Student: How does a binder grip a site where greasy, aromatic side chains sit among charged ones, along a strand whose backbone also offers hydrogen bonds? The target is DNA-directed RNA polymerase subunit H, and the binder is a nanobody.

Target sequence: MHVLQPKHVKLKEDEAVKLLEKYNIIKEQLPRIKTSDPAIADLGIKKGDVIKILRKDEAGSEKEYFRVIV

Starting nanobody: QVQLAESGGGLVQAGGSLRLSCAASGRTFSRMDLGWFRQAPGKERDFVAGITAKGGTTYYADSVKGRFTITRDNYKNTLYLQMDSLKPEDTAVYYCKGIVFNFREGSLTTVWGQGTLVTVSS

Computed backbone of the complex, before any changes:
Amino acid sequence: MHVLQPKHVKLKEDEAVKLLEKYNIIKEQLPRIKTSDPAIADLGIKKGDVIKILRKDEAGSEKEYFRVIV
Amino acid sequence: QVQLAESGGGLVQAGGSLRLSCAASGRTFSRMDLGWFRQAPGKERDFVAGITAKGGTTYYADSVKGRFTITRDNYKNTLYLQMDSLKPEDTAVYYCKGIVFNFREGSLTTVWGQGTLVTVSS
Repeated sequence: MHVLQPKHVKLKEDEAVKLLEKYNIIKEQLPRIKTSDPAIADLGIKKGDVIKILRKDEAGSEKEYFRVIV
Repeated sequence: QVQLAESGGGLVQAGGSLRLSCAASGRTFSRMDLGWFRQAPGKERDFVAGITAKGGTTYYADSVKGRFTITRDNYKNTLYLQMDSLKPEDTAVYYCKGIVFNFREGSLTTVWGQGTLVTVSS
């Protein structure tokens, strides 16, 4: 595994709905990621899916980022 | 940027009560999931209580259920922890934690306060 490569996880449909409802957001407010992106090619994704990206900051804390597939 | 500041800690006799406050700077308080954590000397930081932004649902560690009450006041941008029937094992530095969604980054951002010391004497 290459150093600094973030982890990408496809959210289940119910998990995505719960995330959106919890923080009062809609999919159109999320930054976008294309289906052709090689970081997510193996995730069995479709348009409209929500992806969680786990990245560590310089202090070593993990931060969660969310994207919608277009 | 949001900052959190705790107050209300101090020395109290066992069986007594304290109310902790956590004041938020900035305008994101009403959208934050909030919680209290505590750290006793030589121990890891432990969850005490939490309250969600949407719905105001509360959660408590088993060790504090029935004794502690978490509330939030979105008008005053303040989170509270009412601590009743205090025990010496409740002695710790208490930290306020907030989680807010950042639309620009598409991320969840965690913020911690600096802590307030609670000492419960027997």

Tutor: It has to cover nonpolar surface while leaving polar groups with partners or water. Both the complexes and the binding outcomes we discuss are computed predictions, not measurements. Numbering runs sequentially along each chain, without an antibody scheme.

At the start, the binder's CDR3 loop makes most of the contact. Its F101 and F103 lie against a patch formed by the target's Y23, I25, Q29, L30 and F66, while its residues 105 to 108 follow the target strand around Y65. CDR1 and CDR2 reach the target's K22 and E21.

Student: What comes of D to Y at position 33, together with G to L at position 106?

Tutor: The pair ranks worse. The binder's D33, in CDR1, had a salt bridge with the target's K22, and its G106 had a backbone hydrogen bond with the target's F66. Tyrosine cannot supply that charge, and leucine adds bulk, but the variant has no reliable pose and either could be responsible.

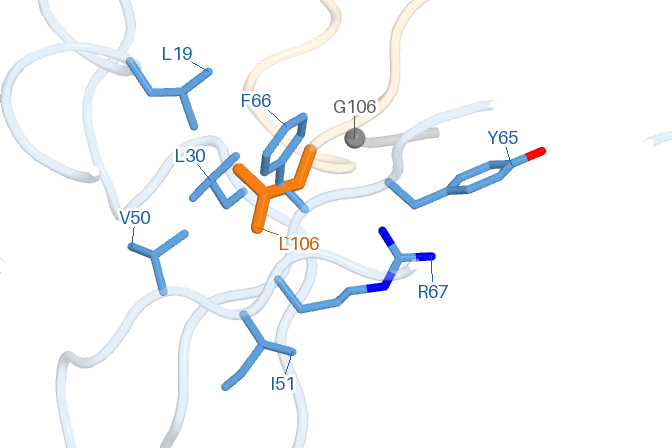
G to L at position 106, laid onto the earlier pose near target L30, Y65 and F66, with the old side chain gray, the new one orange and target residues blue. Only one of the repeated predictions is pictured each time, with dashes for its possible hydrogen bonds; a bond that most other predictions lack is treated as absent in the text.

Student: And D to G at position 33, alone?

Tutor: That also ranks worse. The new placement is uncertain, but neither glycine nor tyrosine can pair charges with the target's K22, so I infer that the aspartate is useful.

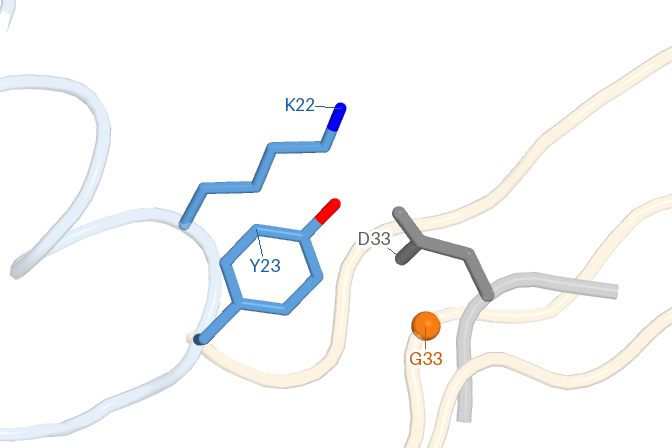
D to G at position 33, with target K22 and Y23.

Student: How does K to Y at position 54 fare?

Tutor: It ranks about the same, so the working design stays. In CDR2, the binder's K54 donated a hydrogen bond to the backbone of the target's E21. Where the tyrosine sits is unresolved, but the lysine seems dispensable.

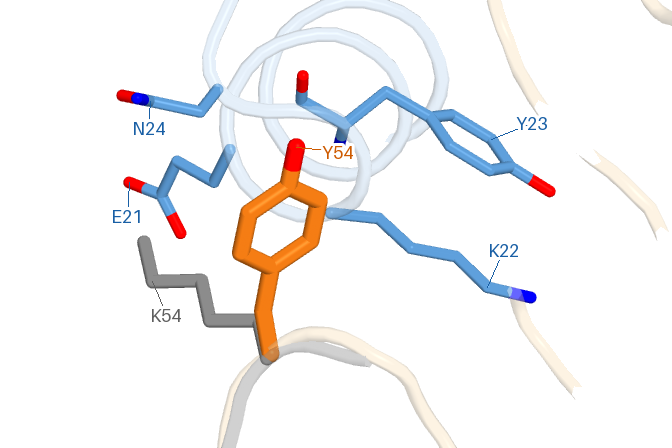
K to Y at position 54, laid onto the earlier pose near target E21, K22 and N24.

Student: What about K to N at position 54 with R to W at position 104?

Tutor: The ranking hardly moves, and neither is kept. Besides K54's bond to target E21, this disturbs only the binder's R104, which grazed the target's P31. No dependable pose emerges, though the result fits both positions being peripheral.

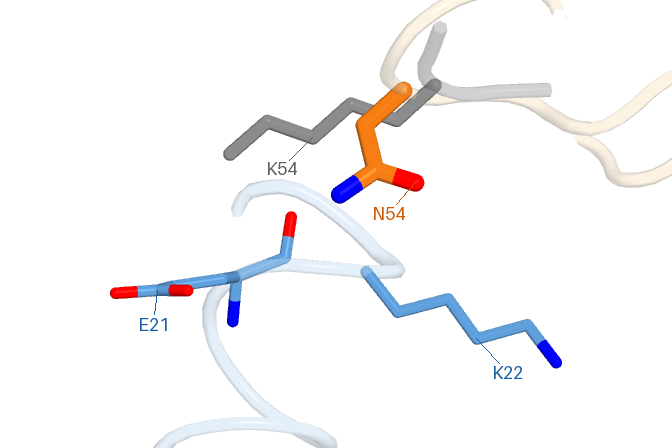
K to N at position 54, with target E21 and K22.

Student: What happens with F to K at position 101?

Tutor: The design ranks worse. The binder's F101 rested against the target's Y23, I25, L30 and F66. The lysine cannot be placed with confidence, but a charge among those side chains would probably lose water without finding a partner.

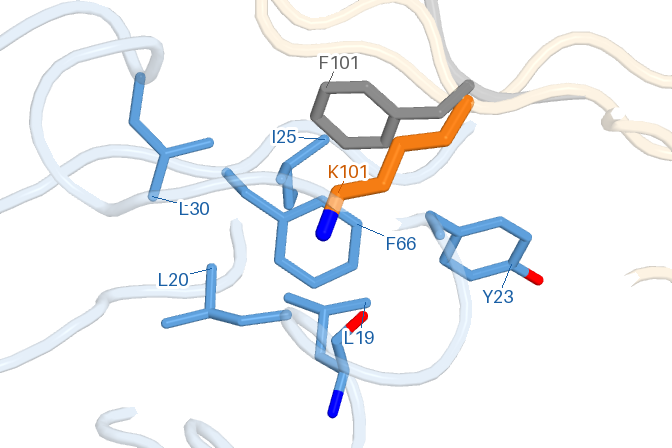
F to K at position 101, laid onto the earlier pose among target Y23, I25, L30 and F66.

Student: And F to L at position 103?

Tutor: This ranks better and becomes the working design. The binder's leucine touches the target's I25 and Q29, as phenylalanine did, while the binder's F101 loses touch with target L30 and F66. The contacts don't explain the gain, though they show that a smaller nonpolar side chain can reach the same surface.

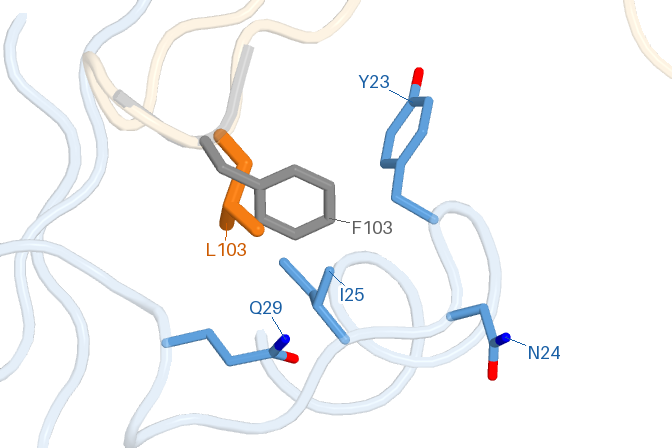
F to L at position 103, with target I25 and Q29.

Student: With that leucine in place, what does G to D at position 106 do?

Tutor: It ranks far worse. The binder's glycine bonded to the target's F66 through its backbone, and the variant yields no trustworthy pose. My inference is that a short, charged side chain is poorly suited to the nonpolar surroundings of target L30 and P31.

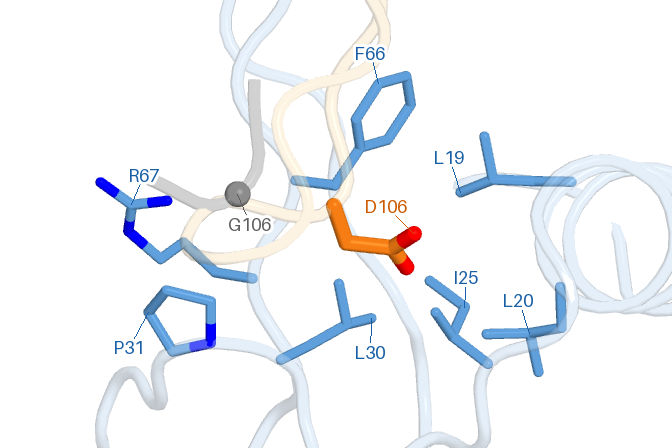
G to D at position 106, laid onto the earlier pose near target L30, P31 and F66.

Student: Suppose we combine S to T at position 107 with V to D at position 111?

Tutor: They rank level with the working design and are not carried forward. The binder's T107 lies against target Y65, as serine did, and its D111 forms a hydrogen bond to target S61, which valine only brushed. The binder's F101 regains target F66, but its E105 loses a salt bridge with target K63. Gains and losses may cancel.

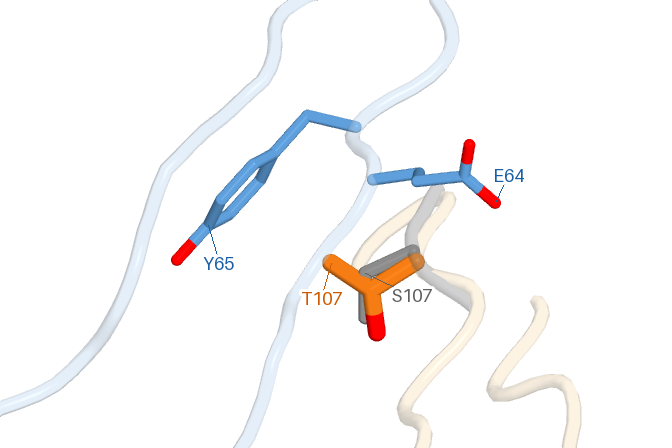
S to T at position 107, with target E64 and Y65.

Student: How about F to R at position 101 plus T to I at position 110?

Tutor: That combination ranks far worse. The binder's F101 was against target Y23 and I25, and its T110 shared a backbone hydrogen bond with target E62. With no credible pose, what survives is unknown. I suspect the charge at 101, given the lysine result, but the isoleucine may contribute.

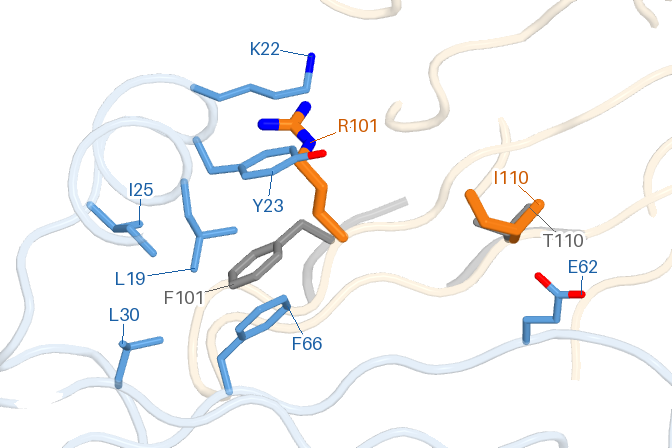
F to R at position 101 and T to I at position 110, laid onto the earlier pose near target Y23, I25 and E62.

Student: And F to K at position 101 alone, now that the binder carries L103?

Tutor: Here it ranks far worse. The ring that covered target Y23 and I25 is gone, and the binding arrangement is again uncertain. Losing ground in both backgrounds suggests that this position needs its nonpolar character.

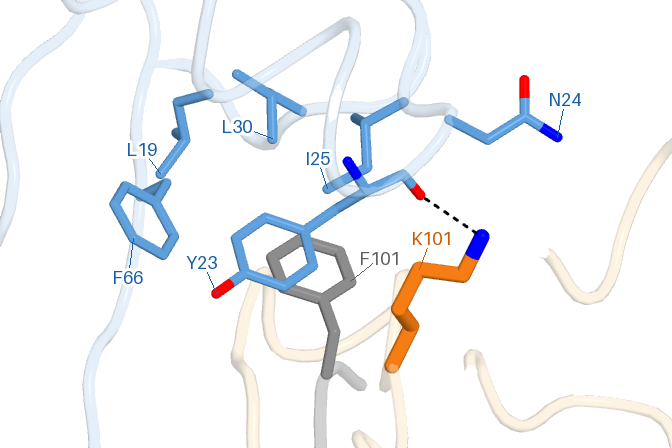
F to K at position 101, with target Y23, I25 and F66.

Student: What is the outcome of G to Q at position 106?

Tutor: It ranks worse. Glutamine keeps the backbone bond to target F66 and adds contact with target L30 and P31, while the binder's F101 regains target F66. However, the binder's L103 leaves target I25 and Q29, and its E105 loses a backbone hydrogen bond to target R67. A side chain fits here, but this one apparently unsettles its neighbours.

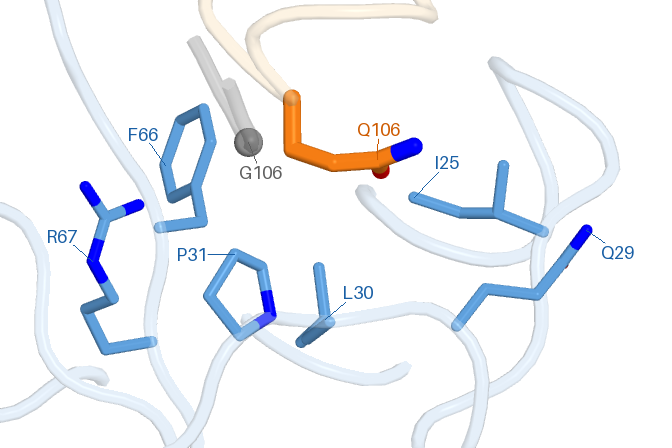
G to Q at position 106, with target L30, P31 and F66.

Student: What about S to N at position 107?

Tutor: A worse ranking follows. Asparagine still lies against target Y65. As in the threonine trial, the binder's F101 regains target F66 and its E105 loses the salt bridge to target K63. That loss may matter more without D111's added bond, although the trials don't isolate this.

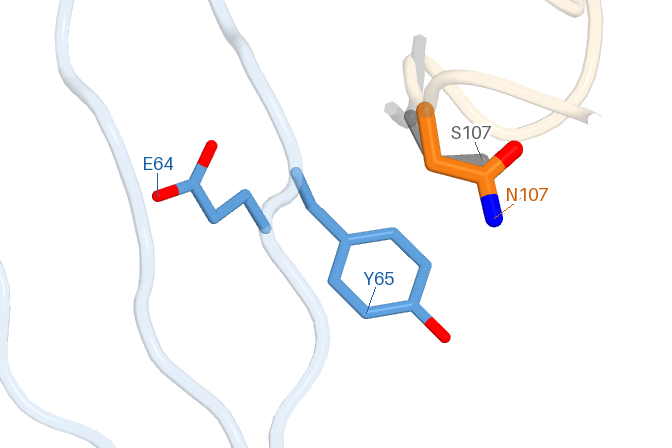
S to N at position 107, with target E64 and Y65.

Student: And G to R at position 106?

Tutor: Arginine ranks worse than the working design's glycine. It keeps the backbone bond to target F66, lies along target Q29, L30 and P31, and donates a hydrogen bond to the backbone of that Q29. Yet the binder's L103 again loses target I25 and Q29, so the new contacts may not repay the ones displaced.

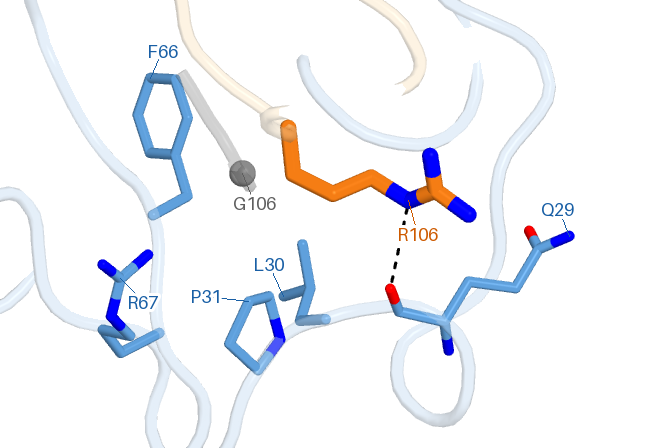
G to R at position 106, with target Q29, L30, P31 and F66.

Student: How does L to R at position 108 turn out?

Tutor: It ranks far better, giving a new working design. The binder's leucine lay against target Y23 and F66 and bonded to the backbone of target E64. Arginine retains all that, and also lies along E64 and forms a salt bridge with it. The binder's F101 regains target F66 too. Arginine probably suits this boundary because its carbon chain covers the rings while its charged tip reaches an acid.

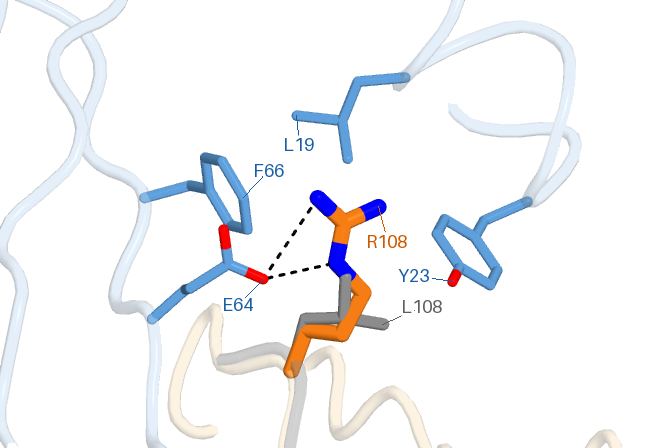
L to R at position 108, with target Y23, E64 and F66.

Student: Building on that, what about L to Y at position 103 with G to F at position 106?

Tutor: Together they rank better, and both join the working design. The binder's Y103 keeps contact with target I25, gives up target Q29, and now both touches target Y23 and hydrogen-bonds to its backbone. The binder's F106 covers target I25, Q29, L30 and P31, preserving the backbone bond to target F66.

Unlike the glutamine and arginine trials at 106, this one fills that space while residue 103 stays engaged. The rings seem to share the patch well, but neither substitution can be credited alone.

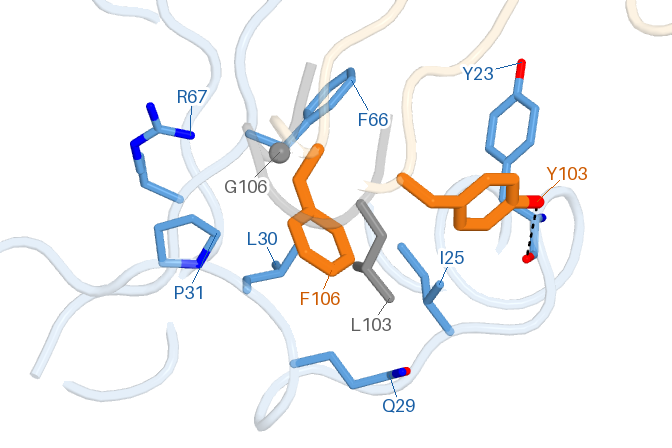
G to F at position 106 and L to Y at position 103, with target Y23, I25, Q29, L30 and P31.

Student: What happens with R to L at position 108 and T to A at position 110?

Tutor: The variant ranks worse, so both are dropped. Leucine keeps contact with target Y23 and F66 and the backbone bond to target E64, but loses the salt bridge and packing with E64. Alanine preserves the backbone bond to target E62. The earlier single substitution at 108 points to losing arginine as the likelier cause.

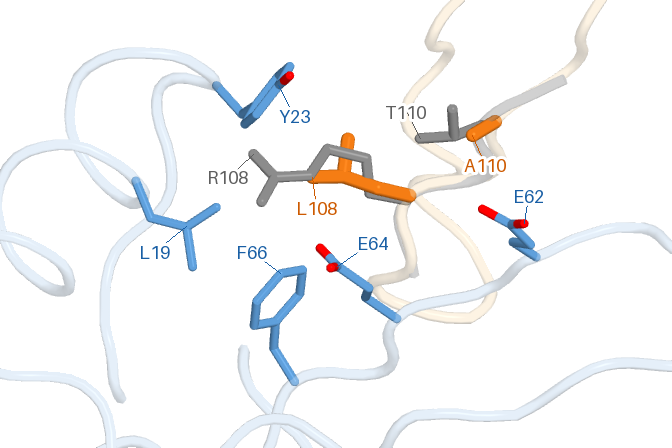
R to L at position 108 and T to A at position 110, with target Y23, E62, E64 and F66.

Student: Which design is best overall?

Tutor: The one carrying F to Y at position 103, G to F at position 106 and L to R at position 108. It ranks far better than the start, and its interface is predicted with confidence.

Final nanobody: QVQLAESGGGLVQAGGSLRLSCAASGRTFSRMDLGWFRQAPGKERDFVAGITAKGGTTYYADSVKGRFTITRDNYKNTLYLQMDSLKPEDTAVYYCKGIVFNYREFSRTTVWGQGTLVTVSS

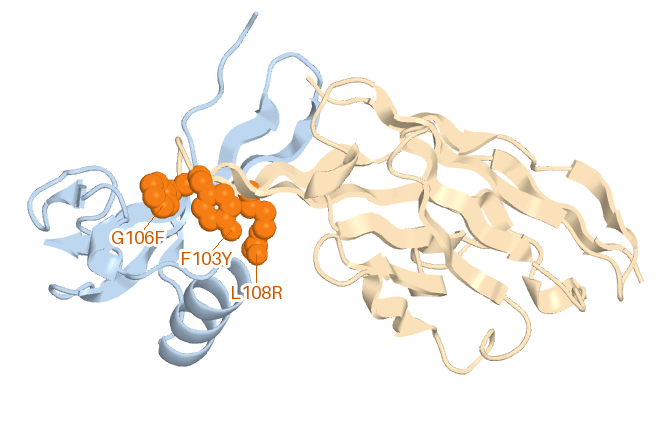
The whole final complex, with the target pale blue, the binder pale orange and side chains that differ from the start as orange spheres.

Student: So what does this target want from a binder?

Tutor: The predictions favor a CDR3 that pairs its backbone with the target's E62, E64, F66 and R67 while covering the neighbouring nonpolar patch. On the binder, that means phenylalanine at 101, with tyrosine at 103 and phenylalanine at 106 taken as a pair. They favor charges that have partners: binder R108 with target E64, binder D33 with target K22 and, less certainly, binder E105 with target K63. Small serine serves at binder position 107, while 54 and 104 appear tolerant.

They disfavor removing the acid at binder position 33, a positive charge at 101, asparagine at 107, and polar or charged side chains at 106, especially aspartate.